# Fitting a nanobody to a strand and its flanking loops on an ANTAR domain-containing protein

This site on an ANTAR domain-containing protein from Pseudomonadota poses a mixed chemical problem. A strand offers backbone hydrogen bonds, while the nearby helix and loops intersperse hydrophobic side chains with charged ones. A binder has to cover the greasy surfaces while compensating any polar group it takes out of water.

All structures and binding outcomes here are computed, and none has been checked by experiment.

Target sequence: MSSAPSLLRELKGLRVLVIHPVDAEARVVLDQLQRIGCIVEQCWPVPERLPEDTDVVLLAVELSQRLNTQSLVEGLSEQAPPIIAVVGYENPSMLQLVLETQPAAVIERPLRPFGLLTQLLMARAAWRARIDMLAQLRKLQTRQPAVSKISMAKALLMARHRIGENDAHRRLQRDAMASRSSMEAVAQSIIDAGLPPTSE

Starting nanobody: EVQLVESGGGLVQPGRSLTLSCAASGFIVSFARMGWYRQAPGKQRELVAAIFRGNTKYADSVKGRFTISRDNAKNSIYLQMNSLRPEDTALYYCARIFRGYDTDSYVWGQGTQVTVSS

Predicted complex (target, then binder):
Amino acid sequence: MSSAPSLLRELKGLRVLVIHPVDAEARVVLDQLQRIGCIVEQCWPVPERLPEDTDVVLLAVELSQRLNTQSLVEGLSEQAPPIIAVVGYENPSMLQLVLETQPAAVIERPLRPFGLLTQLLMARAAWRARIDMLAQLRKLQTRQPAVSKISMAKALLMARHRIGENDAHRRLQRDAMASRSSMEAVAQSIIDAGLPPTSE
Amino acid sequence: EVQLVESGGGLVQPGRSLTLSCAASGFIVSFARMGWYRQAPGKQRELVAAIFRGNTKYADSVKGRFTISRDNAKNSIYLQMNSLRPEDTALYYCARIFRGYDTDSYVWGQGTQVTVSS
Repeated sequence: MSSAPSLLRELKGLRVLVIHPVDAEARVVLDQLQRIGCIVEQCWPVPERLPEDTDVVLLAVELSQRLNTQSLVEGLSEQAPPIIAVVGYENPSMLQLVLETQPAAVIERPLRPFGLLTQLLMARAAWRARIDMLAQLRKLQTRQPAVSKISMAKALLMARHRIGENDAHRRLQRDAMASRSSMEAVAQSIIDAGLPPTSE
Repeated sequence: EVQLVESGGGLVQPGRSLTLSCAASGFIVSFARMGWYRQAPGKQRELVAAIFRGNTKYADSVKGRFTISRDNAKNSIYLQMNSLRPEDTALYYCARIFRGYDTDSYVWGQGTQVTVSS
């Protein structure tokens, strides 16, 4: 069971970007996060890109910033920090924009400092779990034994070309002989073309 | 709207001092990365000094002579320039720095001219 001082220790040094207009509510939140030991930056309007060292984003979702918000989200990588969306009212246009940010949490105004701290901790924990899972998936993809790779490549060929296993096997053999490569190397090439690329 | 307005430039003799001011609106300076840049004729714009939280950074050519500071109540930053030299002659810009971005993406002021000559 974690105590409040232990939870606050996890926030120390956390880099929080507050994308929010300058108002009294923002100033209270910024001051509180700084007092806890977060490294806090405020900006407005919605920026084109996030700073590379951002751990969590607190984003005011406003229709006046729709295009900037959509542009920011479209540029995010799979390793992007979690977004906590802040909203005042919900209507069809606002709800659509909020969902487009793919937020880890949605907070209605007024912002309450303790509730915000809880959301920061939860968003970061969920993000870390997601990043760890993606890393494990990449390890599984790169450590498959040769037999498993050949089987997967045959399955992809069968689905793509609507052919049987024997025809897929012969195609792999033909490609390996033509390229003077092993069956495993050709299979890996087919897998790479048929699966999402790994992170650069 | 987001704006940066520089002031305090002028013509000054070598060895003298000058203070530049930059008033910011539309964002909170104490929660932003701020800096002073300068551009001499025919040269690239270069960082002079930067400030974020309790940390400051200076170009080697101005260390010990220039001091960047911040006044949170006035939402402003300053550049105290001591022992001015002719090579300090440049158009000085206040900037809101976005770490990891090209300088074209920063928020810039209009600039204030500093001329150091006899």

Numbering is sequential along each chain and follows no antibody scheme. In the starting model, the binder's CDR1 lies against the target strand at Gln42, CDR2 covers target Ile39, and CDR3 reaches the target loop from Arg49 to Asp53. Each variant is compared with the parent sequence, meaning the best design up to that point.

## CDR1 and CDR3 along the target strand

The first variant changes binder glycine 26 to methionine, at a CDR1 position that only grazes target Val22 and Trp44. For this binder, the edit is predicted to help binding. Met26 rests against target Trp44, probably supplying hydrophobic contact that glycine cannot, and it enters the parent sequence.

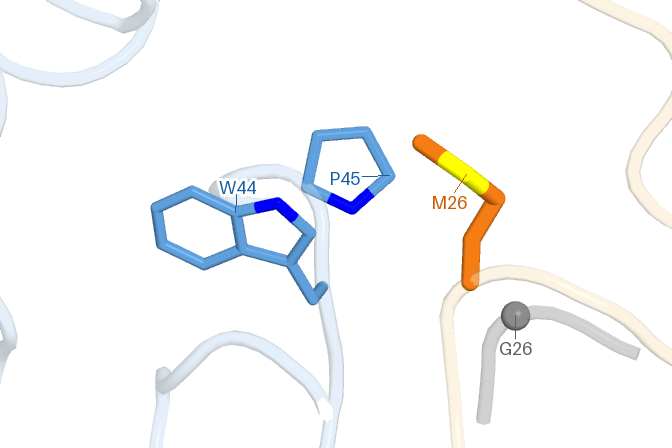
Glycine 26 to methionine beside target Trp44 and Pro45, with the old residue gray, the new one orange and target residues blue. In every panel, a dashed line is a polar contact in that particular model; the text goes by what most predictions agree on, which may be fewer bonds.

Serine 30 to arginine is paired with arginine 96 to phenylalanine. Binder Ser30 has no lasting contact, whereas Arg96 hydrogen-bonds to the backbone of target Gln42. Should both edits be made, recognition of the target is expected to deteriorate sharply. No reliable complex emerges. Phenylalanine cannot make that hydrogen bond, but either edit could be responsible.

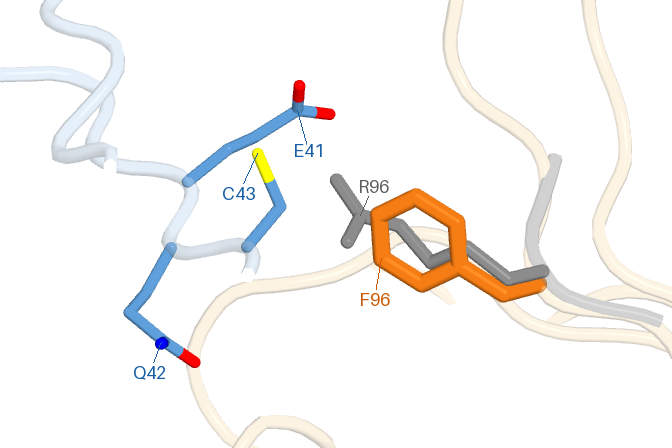
Arginine 96 to phenylalanine, overlaid on the parent pose near target Glu41, Gln42 and Cys43.

One variant combines phenylalanine 31 to tryptophan, tyrosine 101 to valine and serine 105 to glutamate. Binder Phe31 sits against target Leu30, Gln34 and Val40 through Gln42, pairing backbones with Gln42. Binder Tyr101 covers target Arg49 through Pro51 and bonds to the Leu50 backbone, while binder Ser105 brushes target Arg49. Scoring these edits suggests far poorer binding. The binder's placement is uncertain, with crowding at position 31 and lost aromatic cover at 101 both plausible causes.

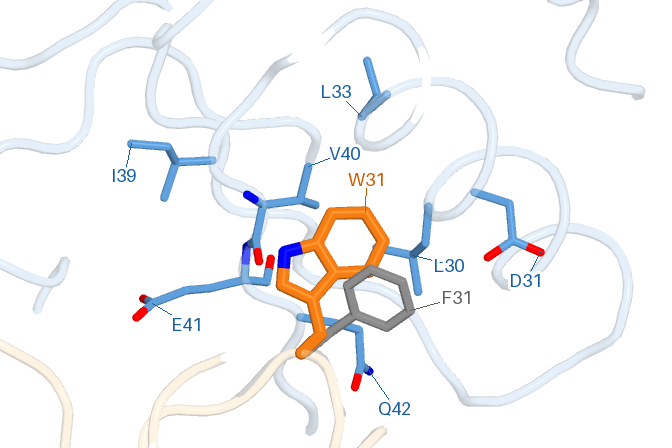
Phenylalanine 31 to tryptophan, overlaid on the parent pose near target Leu30, Val40 and Gln42.

Isoleucine 28 to serine comes with phenylalanine 31 to tyrosine and arginine 99 to aspartate. Near Phe31, binder Ile28 contacts target Val22, Arg27 and Gln42. Binder Arg99 lies near target Arg15, pairs backbones with target Glu52 and forms a salt bridge with target Asp53. Looking at this combination, the predicted verdict is strongly unfavorable. No dependable pose results, though an aspartate facing target Asp53 would presumably be repelled.

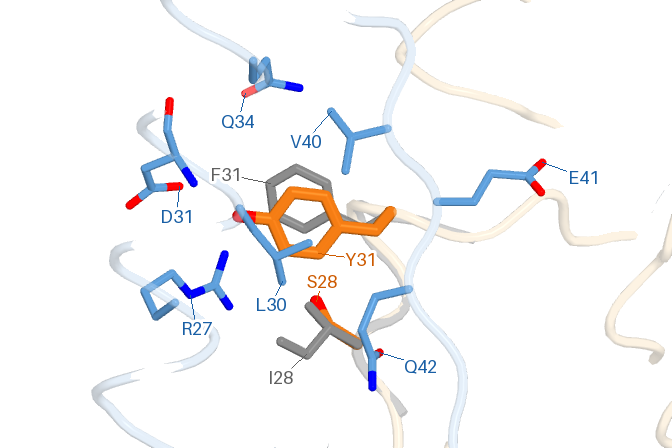
Phenylalanine 31 to tyrosine and isoleucine 28 to serine, overlaid on the parent pose near target Arg27, Asp31 and Gln42.

Methionine 26 to glycine, serine 30 to arginine and phenylalanine 31 to tyrosine alter, respectively, the contact with target Trp44, an unengaged position and the ring against the strand. When it comes to these edits, modeled binding gets much worse. Binder Tyr31 keeps the ring's contacts and adds a hydrogen bond to target Asp31, Arg30 skims target Asp31 and Gln34, and binder Arg96 gains target Cys43. Gly26 hardly reaches target Trp44, and that loss or the new arginine may outweigh the gains.

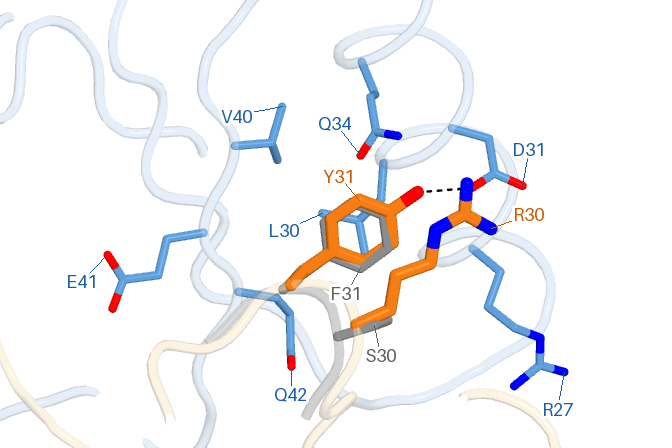
Phenylalanine 31 to tyrosine and serine 30 to arginine beside target Leu30, Asp31 and Gln34.

Serine 30 to tryptophan, phenylalanine 31 to histidine and arginine 96 to isoleucine replace the unengaged serine and two partners of target Gln42. For this binder, the set is predicted to hinder binding severely. The model settles on no clear arrangement. A smaller, more polar ring and the loss of arginine's hydrogen bond could both contribute.

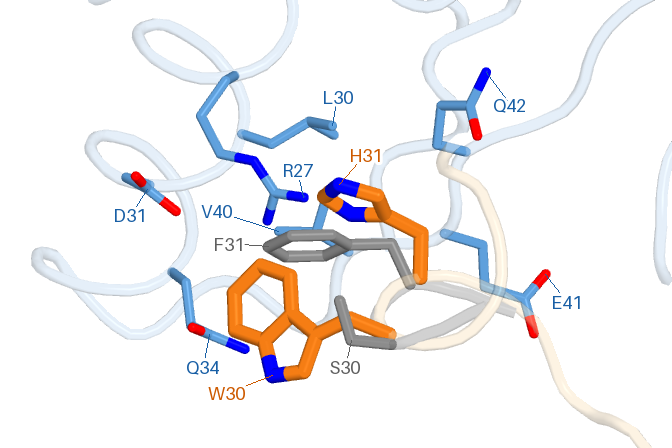
Phenylalanine 31 to histidine and serine 30 to tryptophan, overlaid on the parent pose near target Leu30, Asp31 and Gln34.

## The target loop from Trp44 to Glu52

Serine 105 to tyrosine, made alone, enlarges a binder residue that just reaches target Arg49. Should this edit be made, recognition is expected to deteriorate greatly. The complex cannot be placed with confidence, so contacts offer no explanation.

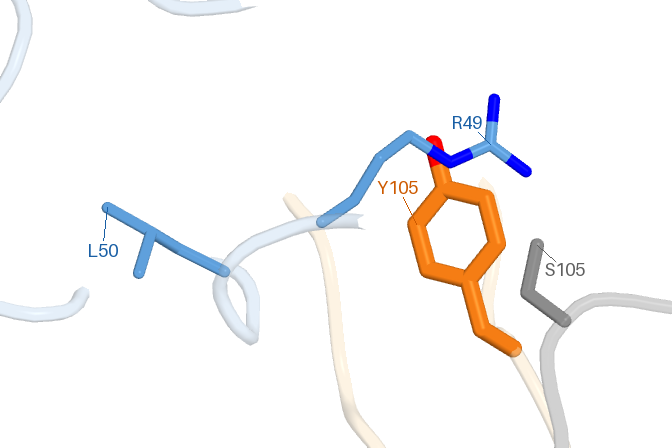
Serine 105 to tyrosine, overlaid on the parent pose near target Arg49 and Leu50.

Methionine 26 to glycine and serine 30 to arginine now accompany serine 105 to aspartate. Of the old residues, only Met26 has a substantial contact, with target Trp44. Scoring the variant suggests much poorer binding. Its pose is unresolved, and removing the methionine is one likely cost.

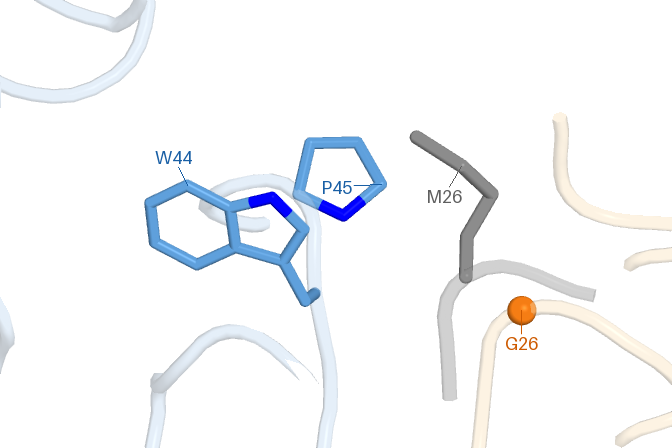
Methionine 26 to glycine beside target Trp44 and Pro45.

Methionine 26 to glycine is also paired with phenylalanine 98 to tyrosine. Binder Met26 leans on target Trp44, and Phe98 on target Pro47 and Pro51. Looking at this pair, the computed verdict is strongly unfavorable. There is no trustworthy geometry, and the added hydroxyl cannot be judged apart from the missing methionine.

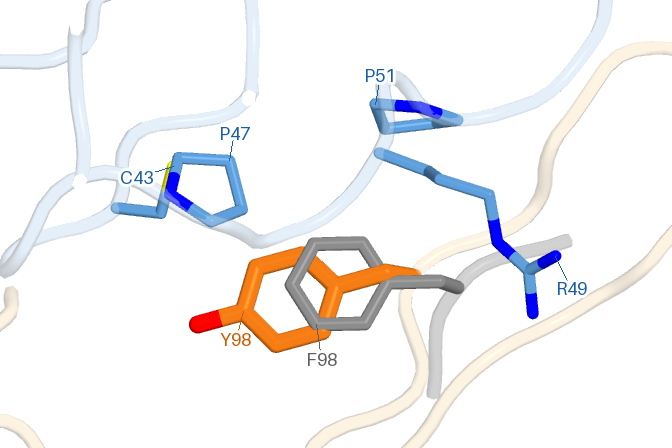
Phenylalanine 98 to tyrosine, overlaid on the parent pose near target Cys43, Pro47 and Pro51.

Another variant joins methionine 26 to glycine with tyrosine 101 to lysine and threonine 103 to asparagine. Met26 touches target Trp44, Tyr101 covers target Arg49 through Pro51, and Thr103 has no stable partner. With these edits, predicted binding gets far worse. The binding mode is unclear, but lysine near target Arg49 may add repulsion to the lost packing.

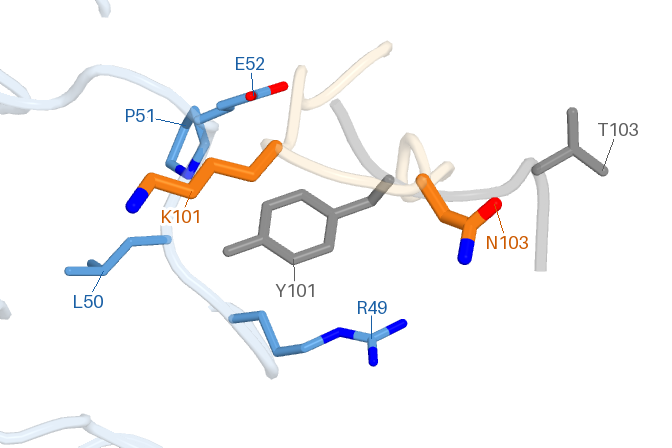
Tyrosine 101 to lysine and threonine 103 to asparagine, overlaid on the parent pose near target Arg49 through Glu52.

Serine 105 to glutamate is next made by itself, at the light contact with target Arg49. For this parent sequence, the edit is predicted to hinder binding greatly. No convincing complex forms, which suggests that an opposite charge is not sufficient here.

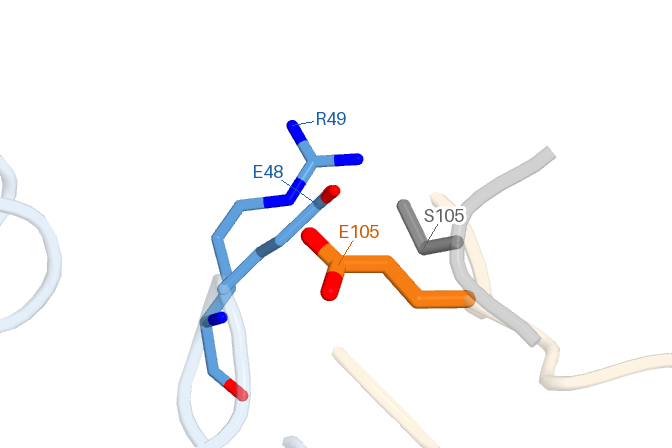
Serine 105 to glutamate, overlaid on the parent pose near target Glu48 and Arg49.

## The helix, the strand and their borders

Methionine 26 to tryptophan, phenylalanine 31 to tyrosine and serine 105 to glutamate together alter the contacts with target Trp44, the helix and strand, and target Arg49. Should all three be made, recognition is expected to improve.

Binder Tyr31 retains the ring's contacts and hydrogen-bonds to both the side chain and backbone of target Asp31. Glu105 forms a salt bridge with target Arg49, while Trp26 makes only glancing contacts. Binder Arg96 gains target Cys43, and Tyr101 shifts from target Arg49 and Leu50 to Glu52. The new polar bonds may explain the gain, but Tyr31 and Glu105 each appear in poorer variants, so the benefit seems to depend on context. All three edits pass into the parent sequence.

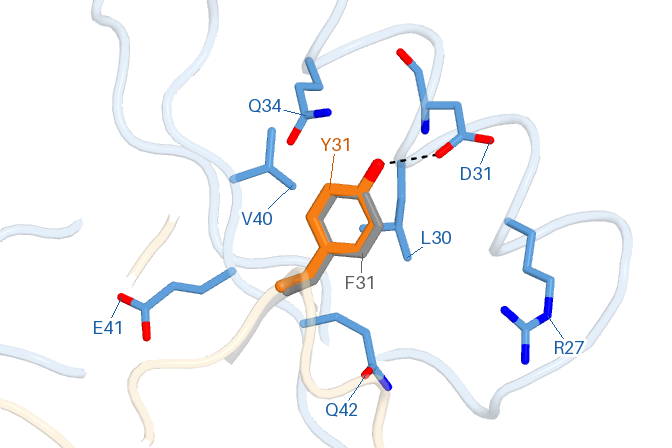
Phenylalanine 31 to tyrosine beside target Leu30, Asp31, Gln34 and Gln42.

Tryptophan 26 to isoleucine and tyrosine 31 to asparagine replace a loosely engaged ring and the ring bonded to target Asp31. Scoring them suggests far poorer binding. The pose becomes indefinite, perhaps because asparagine is too short to span the strand and helix.

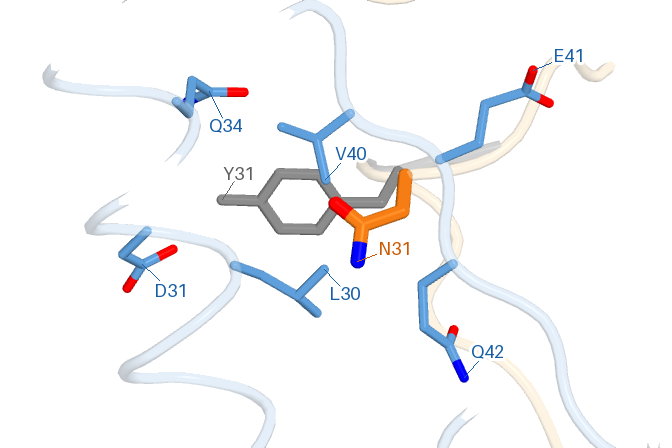
Tyrosine 31 to asparagine, overlaid on the parent pose near target Leu30, Asp31 and Val40.

Phenylalanine 27 to threonine comes with glycine 100 to histidine. Binder Phe27 only brushes target Val22 and Gln42, as Gly100 does target Glu52. Looking at these edits, the predicted verdict is heavily unfavorable. No reliable pose remains, and such light contacts hardly explain why. Phe27 may help support the shape of CDR1.

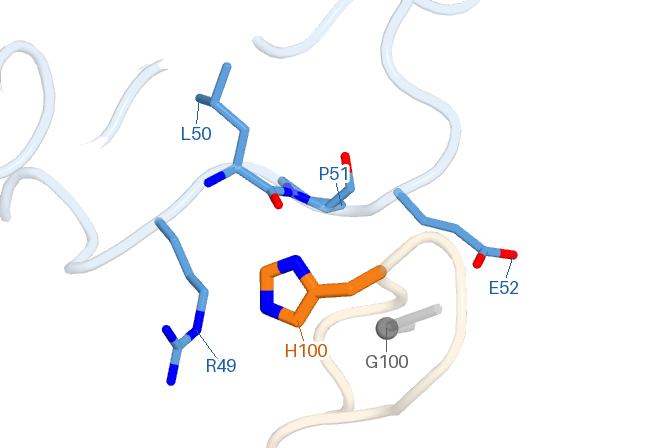
Glycine 100 to histidine, overlaid on the parent pose near target Arg49 through Glu52.

Isoleucine 28 to tryptophan and glycine 100 to tyrosine enlarge one residue lying against target Val22 and Arg27 and another skimming target Glu52. When it comes to this pair, modeled binding stays about where it was. Trp28 spreads onto target Asp23, Ala26, Leu30 and Gln42, Tyr100 covers target Arg49 through Pro51, and binder Tyr31 gains target Arg27. The extra contact brings no evident benefit, and neither edit is kept.

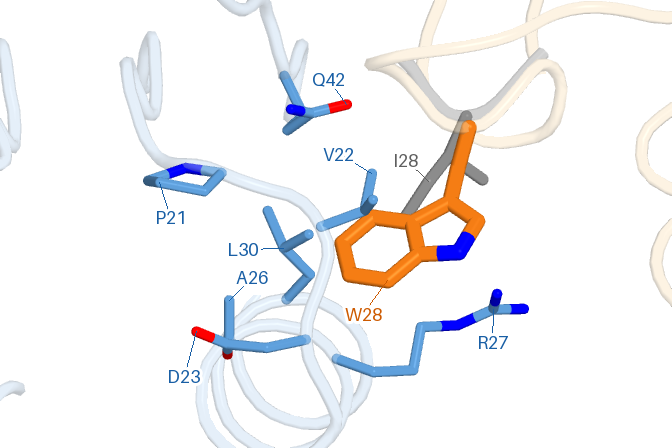
Isoleucine 28 to tryptophan beside target Val22, Asp23, Arg27 and Leu30.

Phenylalanine 27 to threonine, tyrosine 31 to tryptophan and phenylalanine 98 to leucine change binder rings that respectively graze target Val22, bond to target Asp31 and rest on target Cys43. For this binder, the combination is predicted to hinder binding severely. Its placement is doubtful. Tryptophan may fit poorly at position 31, though no variant tests it alone.

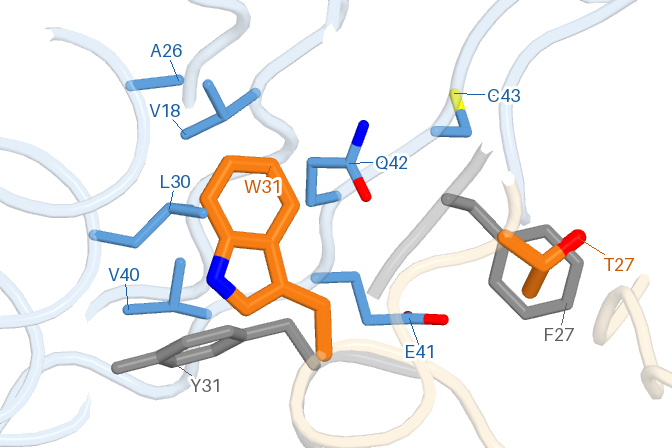
Tyrosine 31 to tryptophan and phenylalanine 27 to threonine, overlaid on the parent pose near target Leu30, Val40 and Gln42.

## Around the target's charged Arg49, Glu41 and Asp53

Tryptophan 26 to methionine accompanies glutamate 105 to tyrosine. Binder Trp26 skims target Val22, Gln42, Trp44 and Pro45, and Glu105 holds the salt bridge with target Arg49. Should these edits be made, recognition is expected to improve greatly. Met26 settles against target Pro45, while Tyr105 lies along target Arg49 and hydrogen-bonds to the backbones of Arg49 and Leu50. Both edits join the parent sequence.

Their separate shares are unknown. However, this sequence differs from the much poorer variant with serine 105 to tyrosine only in having Tyr31 for Phe31. That hydroxyl therefore matters in this setting, possibly by securing a pose that Tyr105 can exploit.

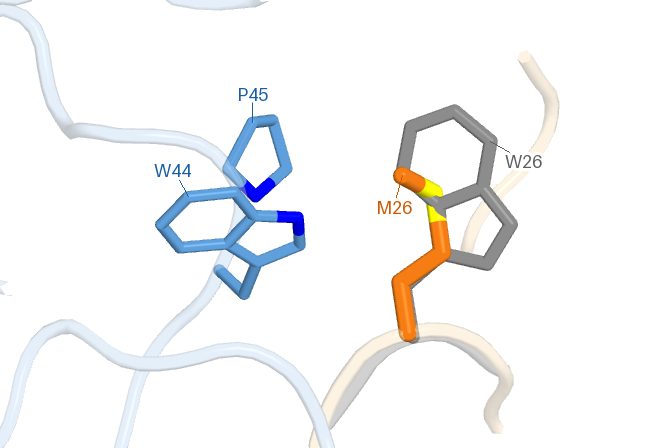
Tryptophan 26 to methionine beside target Trp44 and Pro45.

Arginine 33 to asparagine replaces a binder residue that forms salt bridges with target Glu41 and Asp53. Scoring the edit suggests essentially unchanged binding. Asn33 scarcely reaches target Glu41, and binder Phe98 gains contact with target Pro51. The bridges may do little more than repay the cost of removing their charges from water. The parent sequence keeps Arg33.

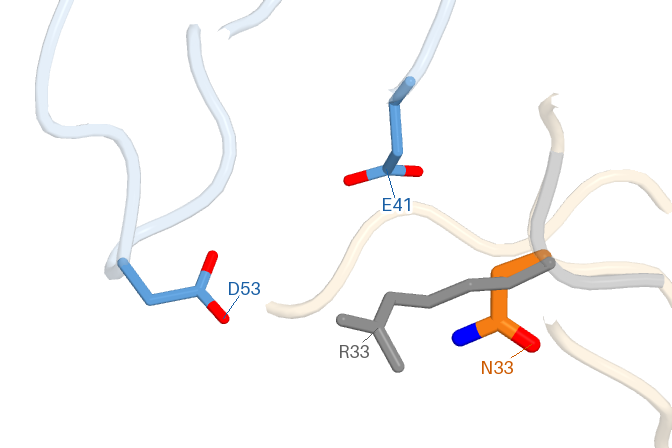
Arginine 33 to asparagine beside target Glu41 and Asp53.

## The whole interface

The best design carries glycine 26 to methionine, phenylalanine 31 to tyrosine and serine 105 to tyrosine. It is predicted to bind far better than the start, with a confidently modeled interface.

Its sequence: EVQLVESGGGLVQPGRSLTLSCAASMFIVSYARMGWYRQAPGKQRELVAAIFRGNTKYADSVKGRFTISRDNAKNSIYLQMNSLRPEDTALYYCARIFRGYDTDYYVWGQGTQVTVSS

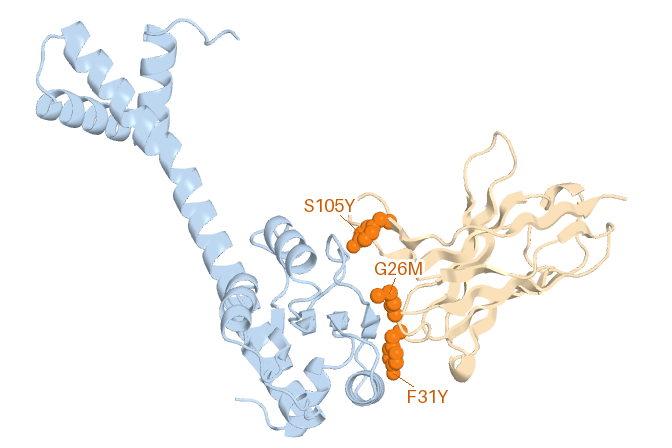
The final complex, with the target pale blue, the binder pale orange and side chains that differ from the start as orange spheres.

The predictions favor a tyrosine at binder position 31 that lies across helix and strand, pairs backbones with target Gln42 and hydrogen-bonds to target Asp31. They also favor a flexible hydrophobic methionine at 26, beside target Trp44 and Pro45, and a tyrosine at 105 reaching the target backbone at Arg49 and Leu50. These choices belong together, since neither tyrosine nor glutamate at 105 fares well alongside Phe31.

Binder Arg96, which engages target Glu41 through Cys43, looks worth preserving, as do Phe27, Phe98, Arg99 and Tyr101, although all are edited only in combinations. Binder Phe52 and Arg53 cover target Ile39 and remain untested. Position 33 tolerates asparagine, and added aromatic bulk at 28 and 100 together is about neutral. The predictions disfavor the combinations that return position 26 to glycine, enlarge Ser30, reverse the charge at 99, or put tryptophan, histidine or asparagine at 31.